# Reading a nanobody interface with an ATPase

The target is an ATPase, or possibly one domain of it.

Target sequence: MSQTIAAIGEQALLDGFRLAGVSVFASSTDEEIRRAWTALPAHTAVVILTPRSAHALAPVMADPRSPMTVVLP

Starting nanobody, numbered sequentially along the chain: QVQLQESGGGLVQPGGSLRLSCAASGFTSGVYLLSWVRQAPGEGREWVSTIIPIIDSAYYADSVKGRFTIARDNVKNTLYLLMDSLKSDDTAVYYCARTVVRRPSITYWGQGTQVTVSS

In silico complex, binder last:
Amino acid sequence: MSQTIAAIGEQALLDGFRLAGVSVFASSTDEEIRRAWTALPAHTAVVILTPRSAHALAPVMADPRSPMTVVLP
Amino acid sequence: QVQLQESGGGLVQPGGSLRLSCAASGFTSGVYLLSWVRQAPGEGREWVSTIIPIIDSAYYADSVKGRFTIARDNVKNTLYLLMDSLKSDDTAVYYCARTVVRRPSITYWGQGTQVTVSS
């Protein structure tokens, strides 16, 4: 199974990534954001996050087992 | 502003190899993705490969993994797709794309180069 790129956050901010091979998890609430994070495939290498999603996920991003994240500016 | 121009497509027999090039003019600051996307006649666009320069990592669709390699030359500002073991299913117009990681994202597209795999 090849490594993948994922994105979590508001669909309007992330739709442009779909054709670049990014699996977009459209999420608009903190609960949806946390569910998307938990549901990430084990082979996910990079997660693109909106600022809202990064805020909601801050407690888990410090875990060294977590995938690498890139937060939208 | 970024302009992208693909080249290197052509006619090749099954099992053959090609190298596609994508020359970029202009500069992109920040985080961006470099991708190849293909479109066969009468079909939608299919993602092929992406490289993320800031982490120097490459990703491939399952249909091309092990056969295609994405690479870049920062000095020449050029993206490559090295295609080996080509199959008839690889016949398509191949586009390079640059997707800027911002709100909202912006994607710059080239005009495409035709790859035809035929015996």
């Amino acid at each position: 199974m090849s490594q993948t790129i994922a994105a979590i956050g508001e669909q309007a901010l992330l739709d442009g990534f779909r054709l670049a091979g990014v699996s977009v998890f459209a999420s608009s609430t903190d609960e949806e954001i946390r569910r998307a994070w938990t549901a990430l495939p084990a082979h996910t290498a990079v997660v693109i996050l909106t600022p809202r999603s990064a805020h909601a996920l801050a407690p888990v991003m410090a875990d060294p087992r977590s995938p690498m994240t890139v937060v939208l500016p | 502003q970024v302009q992208l121009q693909e080249s290197g497509g052509g006619l090749v027999q099954p099992g053959g190899s090609l190298r596609l090039s994508c020359a970029a003019s202009g500069f992109t600051s920040g985080v961006y993705l470099l991708s190849w996307v293909r479109q066969a006649p009468g079909e939608g666009r299919e993602w092929v490969s992406t490289i993320i320069p800031i982490i120097d990592s490459a990703y491939y669709a399952d249909s091309v993994k092990g056969r295609f390699t994405i690479a870049r030359d920062n000095v020449k500002n050029t993206l490559y797709l090295l295609m080996d073991s080509l199959k008839s299913d690889d016949t398509a117009v191949y586009y390079c794309a640059r997707t800027v990681v911002r709100r909202p994202s912006i994607t710059y597209w080239g005009q495409g180069t035709q790859v035809t795999v035929s015996s």

All structures and changes in binding described here are computed predictions, with no measurement behind them.

## CDR3 and CDR2

Trial 1 makes the replacement S105T in the binder's CDR3, where serine rests against target F17. Does it bind at least as well as the starting design, our first baseline?

Result: Yes, it is predicted to match it, and the baseline keeps serine. Threonine touches target G16 and F17 and hydrogen-bonds to the backbone of L13, so another small hydroxyl residue seems to fit.

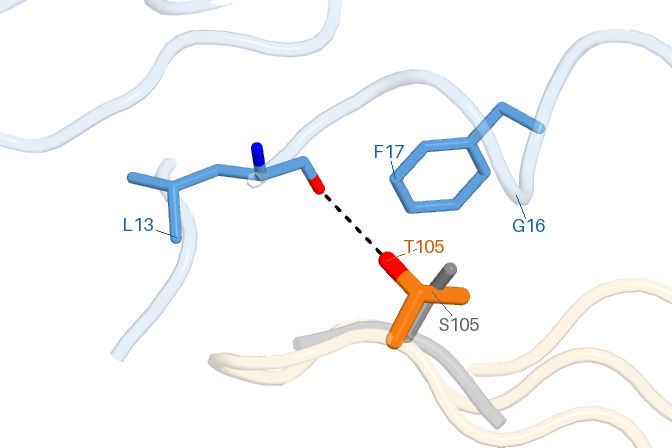
S105T beside target L13, G16 and F17, with the old side chain gray, the new one orange and target residues blue. These views use one predicted model apiece and draw its polar contacts as dashes; a bond that most other predictions lack is treated as absent in the text.

Trial 2 introduces I54K in CDR2, where isoleucine has no lasting contact with the target. Does binding go down?

Result: No, predicted binding goes up, and I54K joins the baseline. Lysine only grazes target V70 and V71, but binder V31, L33 and I55 gain contacts with target L72, I48 and V70, respectively, while binder Y59 and R103 lose some. The benefit may come from this wider resettling.

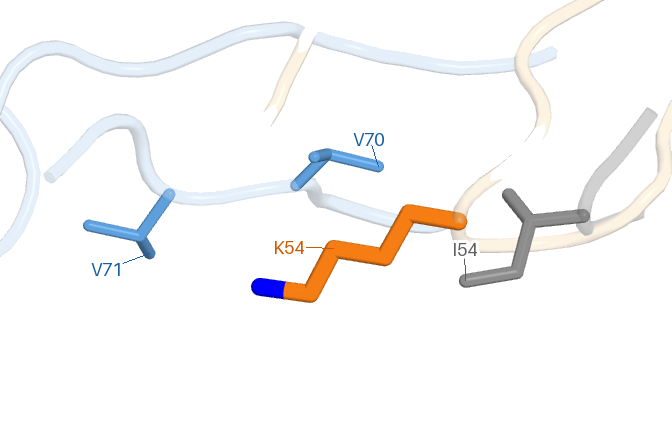
I54K with target V70 and V71.

Trial 3 tries I55R next door, where isoleucine lies against target V46, M68 and V70. What verdict would you give it?

Result: Neutral; modelled binding is flat, and I55 stays. Arginine keeps only target M68. Contacts lost by binder V31 and L33 may be offset by those gained by Y59 and R103.

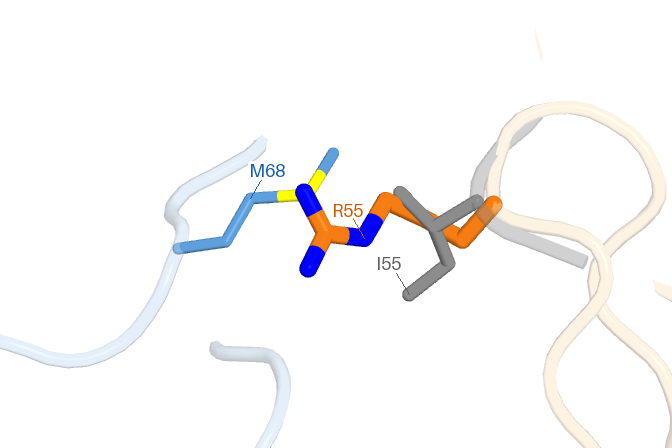
I55R near target M68, with the old binder laid onto the new pose.

## Around the target helix from A12 to A20

Trial 4 is S105I. In the current baseline, binder S105 touches target F17, shares a backbone-to-backbone hydrogen bond with A12, and also bonds to the backbones of L13 and G16. What would happen to binding with isoleucine here?

Result: It would probably weaken, the prediction says. Isoleucine touches target L14, G16 and F17 but makes none of those hydrogen bonds. Since threonine is tolerated in the starting design, a hydroxyl seems more useful here than extra nonpolar surface.

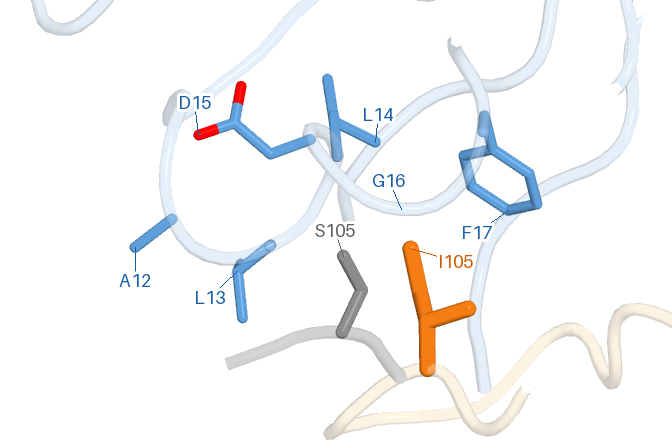
S105I with target A12 through F17.

Trial 5 pairs L33I in CDR1 with T107S in CDR3. The leucine contacts target F17 and I48, and the threonine hydrogen-bonds to the backbone of target G16. Is this variant at least as good as the baseline?

Result: No, its predicted binding falls short. Binder I33 keeps target F17 but trades I48 for A20, while binder S107 retains the hydrogen bond. Binder V31 also loses target V70. Altered CDR1 packing is a plausible cause, though neither replacement is tested alone.

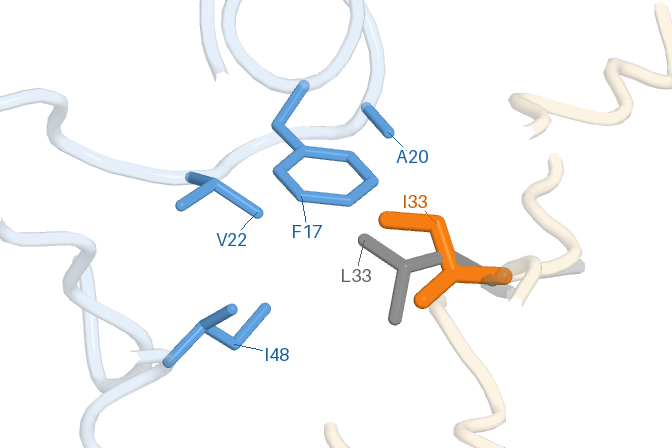
L33I with target F17, A20, V22 and I48.

Trial 6 places S35D in CDR1, where serine sits against target A20. Does binding drop?

Result: Yes, it is predicted to drop sharply, and no reliable bound arrangement emerges. A likely reason is the cost of burying a charged carboxylate against alanine, whose methyl group cannot replace the surrounding water.

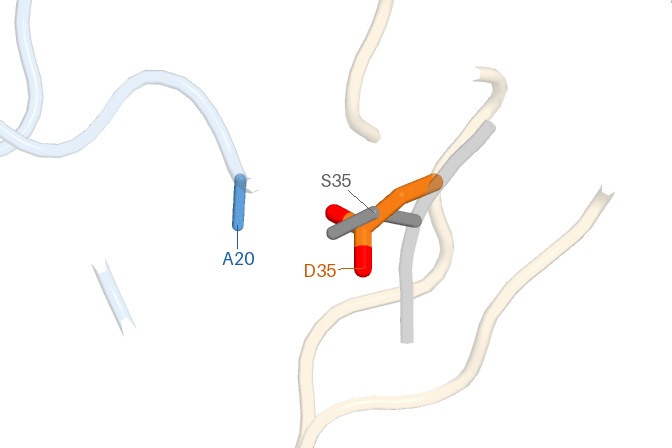
S35D with target A20.

Trial 7 makes S105R, replacing the serine that touches target F17 and bonds to the backbone at A12, L13 and G16. What is your verdict?

Result: Unfavorable; computed binding goes down. The complex is too uncertain to assign contacts, but arginine may be too long for a position so near the helix backbone.

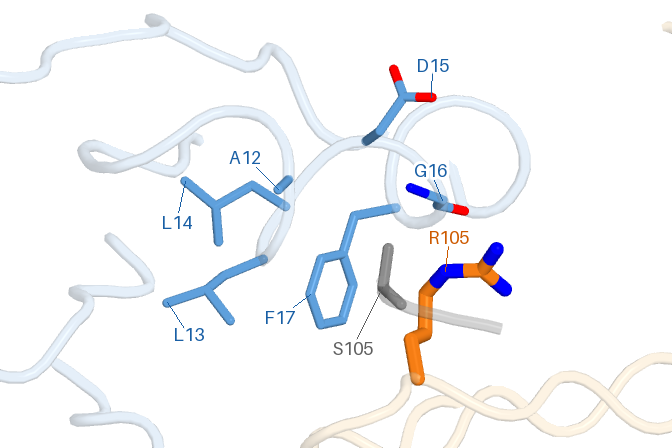
S105R with target A12 through F17.

Trial 8 combines S105L and T107N. Both original residues hydrogen-bond to the backbone of target G16, and the serine also engages A12, L13 and F17. Suppose both change: what happens to binding?

Result: It is expected to weaken greatly, with no dependable placement of the binder. Leucine lacks the small hydroxyl side chain that seems to suit position 105, although asparagine may share the blame.

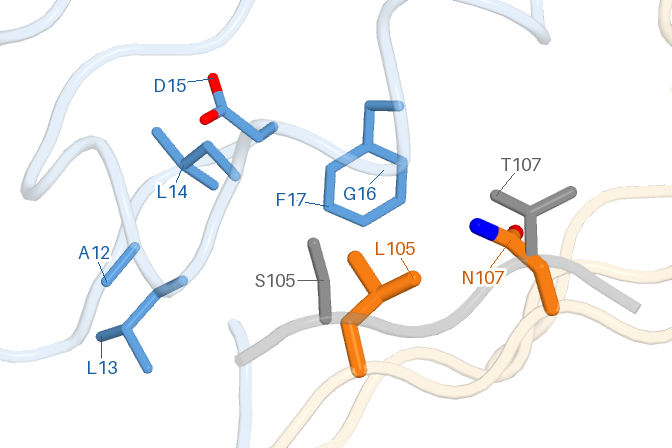
S105L and T107N with target A12 through F17.

Trial 9 joins L33Y with T107I, changing the leucine against target F17 and I48 and the threonine bonded to target G16. Does the pair clear the bar set by the baseline?

Result: No, predicted binding falls far short, and the new contacts cannot be read with confidence. The larger tyrosine might crowd the space beside target F17, but its effect cannot be separated from that of T107I.

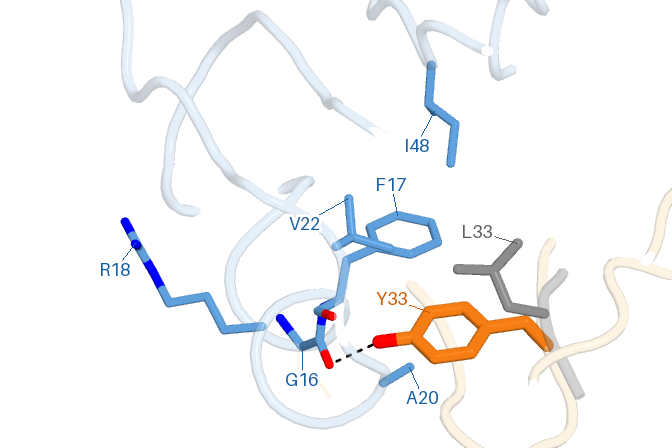
L33Y with target G16, F17, R18, A20, V22 and I48.

Trial 10 introduces T50A in CDR2. This threonine touches target I5 and hydrogen-bonds to the backbone of A20. Does binding go down?

Result: Yes, modelled binding drops, and the bound position becomes uncertain. Alanine has no hydroxyl and less reach, so it probably gives up both interactions.

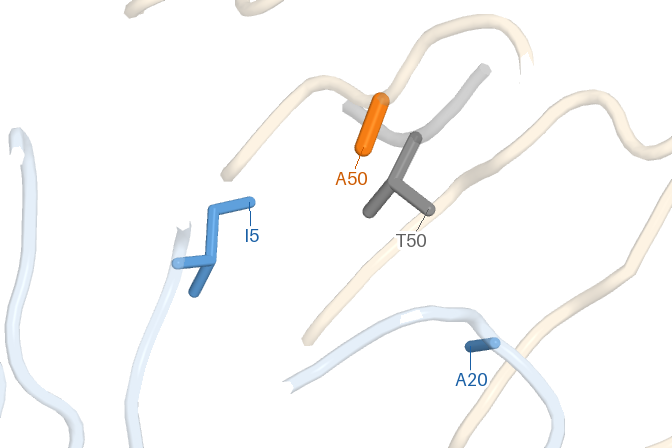
T50A with target I5 and A20.

Trial 11 makes R102G in CDR3, where arginine only brushes target L13. How would you judge it?

Result: Unfavorable; predicted binding declines. Glycine makes faint contact with target A12 and L13, and binder V31 loses target V70. These small changes do not clearly explain the decline, though glycine may make the loop more flexible.

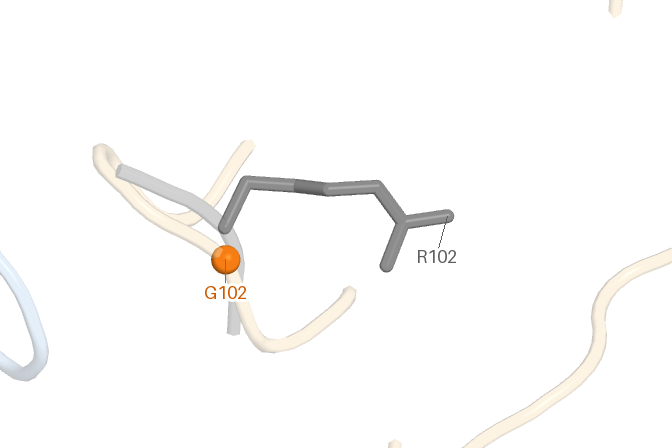
R102G, with no target residue close enough to be drawn.

## The target's C-terminal strand and the neighboring helix

Trial 12 tries Y32F in CDR1, where tyrosine has no consistent target contact. What would removing its hydroxyl do to binding?

Result: Binding is predicted to improve, and Y32F joins I54K in the baseline. Phenylalanine nestles among target F17, I48, V70, L72 and P73, taking over contacts from binder V31 and L33. Binder I52 now reaches target I48, and binder K54 lies along target V70 and hydrogen-bonds to the backbone of V71. Without a hydroxyl to bury, the ring probably enters this hydrophobic patch more easily.

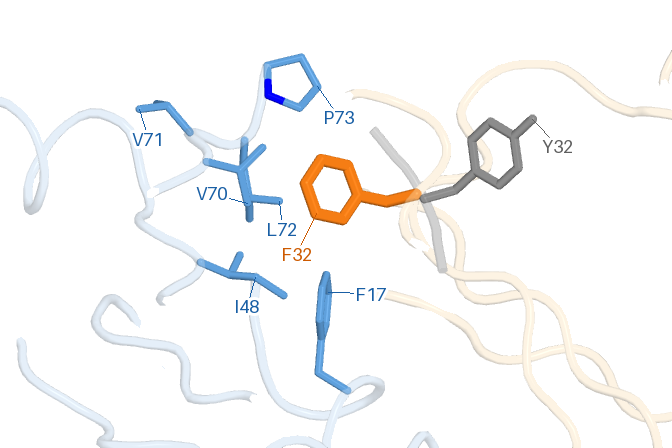
Y32F with target F17, I48 and V70 through P73.

Trial 13 combines K54Y and T107S. The lysine holds target V70 and V71, while the threonine bonds to target G16. Does this variant at least equal the new baseline?

Result: No, computed binding is much weaker, and the binder shifts. Its Y54 meets target M68, its S107 only skims G16, and its F32 loses F17, I48 and V70. Since T107S keeps its hydrogen bond in trial 5, the tyrosine may drive the shift, but this is not isolated.

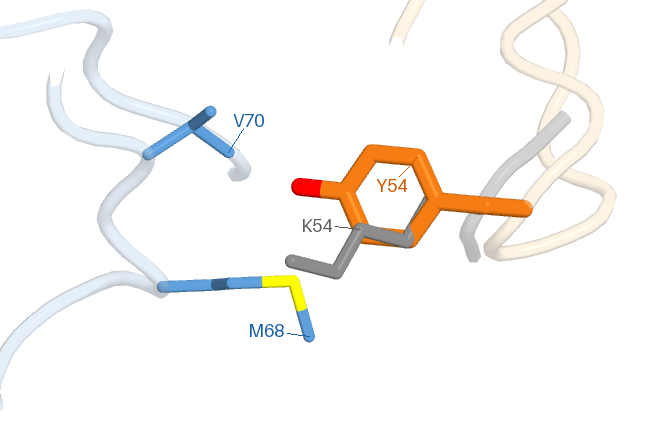
K54Y near target M68 and V70, with the old binder laid onto the new pose.

Trial 14 makes F32L and S35L, replacing the ring in the target's hydrophobic patch and the serine against target A20. Does binding fall?

Result: Yes, predicted binding falls steeply, leaving no trustworthy model of the complex. Leucine may be too small a substitute for the ring, too large for the serine's place, or both.

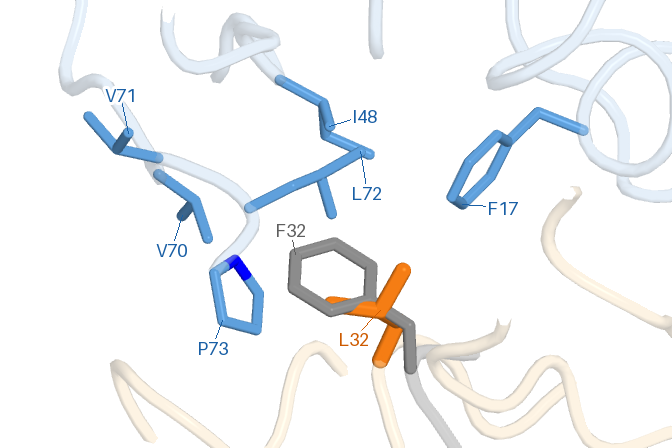
F32L with target F17, I48 and V70 through P73.

Trial 15 pairs K54L with I55M. Both original residues touch target V70, and the lysine also bonds to the backbone of V71. What verdict do they earn?

Result: Unfavorable; modelled binding goes down. Binder L54 just reaches target M68, and binder M55 settles on V46 and M68. As in trial 13, binder F32 loses target F17, I48 and V70, suggesting that CDR2 helps keep the ring seated.

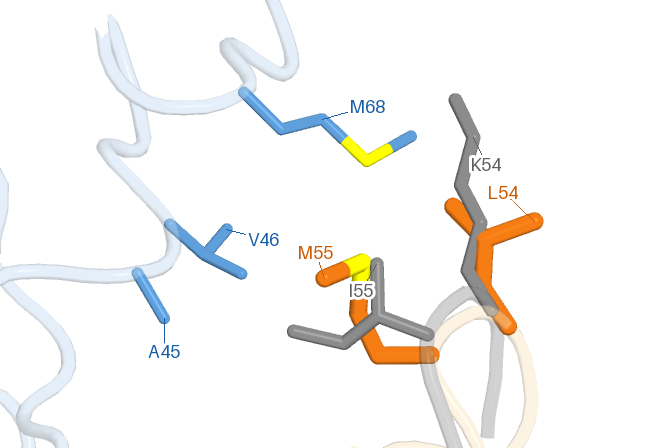
K54L and I55M near target A45, V46 and M68, with the old binder laid onto the new pose.

Trial 16 introduces R103E and P104K in CDR3, where arginine leans on target L13 and proline on target A12. What would happen to binding?

Result: Little change is predicted, and the baseline stands. Both new residues touch the helix only lightly. Binder S105 gains a hydrogen bond to the backbone of target D15, while binder I52 loses target I48. The two positions appear tolerant, at least when changed together.

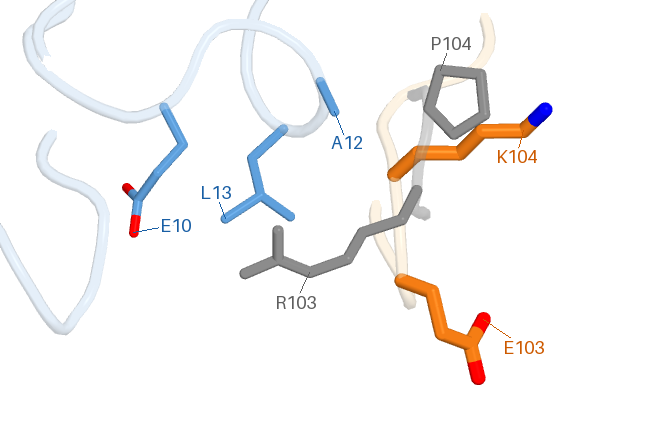
R103E and P104K with target E10, A12 and L13.

Trial 17 combines F32L and K54A, changing the ring in the hydrophobic patch and the lysine along target V70 and V71. Does the variant measure up to the baseline?

Result: No, its predicted binding is far weaker. Leucine keeps only target F17 and L72, while alanine scarcely reaches V70 and lacks the bond to V71. Both losses plausibly contribute.

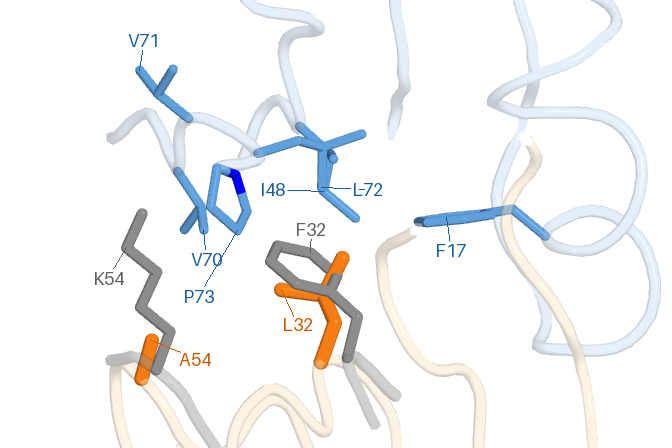
F32L and K54A with target F17, I48 and V70 through P73.

Trial 18 makes F32S alone, at the ring contacting target F17, I48, V70, L72 and P73. Does binding go down?

Result: Yes, computed binding drops. Serine makes only glancing contact with target F17 and L72, which supports the idea that this patch rewards a large nonpolar side chain.

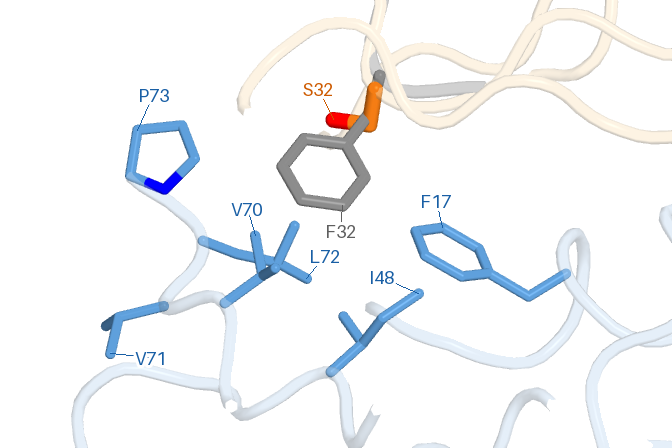
F32S with target F17, I48 and V70 through P73.

Trial 19 pairs P53V in CDR2 with T107V in CDR3. The proline has no persistent target contact, and the threonine hydrogen-bonds to the backbone of target G16. What is your verdict?

Result: Favorable; predicted binding goes up, and both replacements enter the baseline. Binder V53 still makes no regular contact, V107 rests against target G16 without the hydrogen bond, and binder Y59 loses target A45. The contacts do not explain the gain. Valine preserves threonine's branched shape, and removing proline may relax CDR2, but neither replacement can take sole credit.

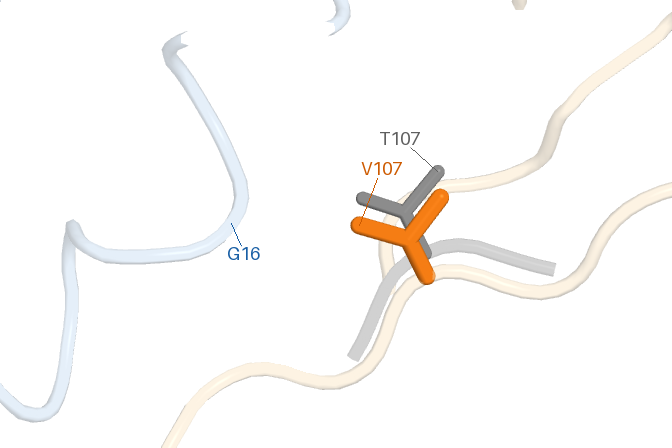
T107V with target G16.

## The whole interface

The best design carries Y32F, P53V, I54K and T107V, and is predicted to bind far better than the starting nanobody.

Final sequence: QVQLQESGGGLVQPGGSLRLSCAASGFTSGVFLLSWVRQAPGEGREWVSTIIVKIDSAYYADSVKGRFTIARDNVKNTLYLLMDSLKSDDTAVYYCARTVVRRPSIVYWGQGTQVTVSS

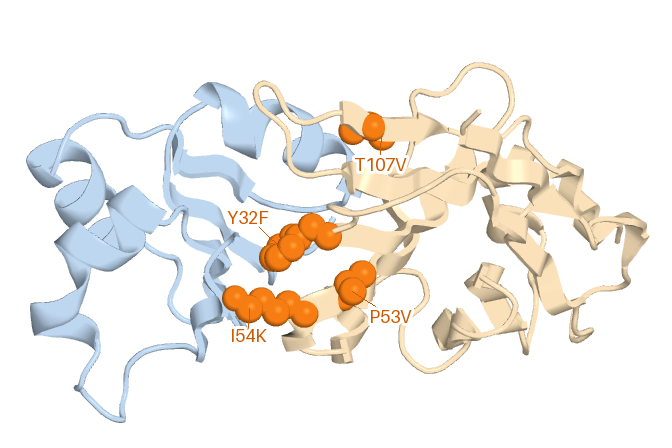
The final complex, with the target pale blue, the binder pale orange and side chains that differ from the start as orange spheres.

The predictions favor a binder that covers the target's hydrophobic patch and hydrogen-bonds to the backbone on either side. Phenylalanine at binder position 32 suits the patch formed by target F17, I48, V70, L72 and P73 better than tyrosine or serine does. Lysine at binder position 54 follows the adjoining strand and bonds to target V71; every pair of replacements that removes it fares worse.

Along the helix, the predictions favor small hydroxyl residues: threonine at binder position 50, serine or threonine at 105, and serine at 35. Binder L33 is worth keeping against target F17, although it is only tested in pairs. Position 107 can do without its hydroxyl when valine arrives together with P53V, and binder positions 55, 103 and 104 show some tolerance.

The changes to avoid, by these predictions, are a negative charge facing target A20, bulky side chains at binder position 105, alanine at 50, glycine at 102, and loss of the ring at 32.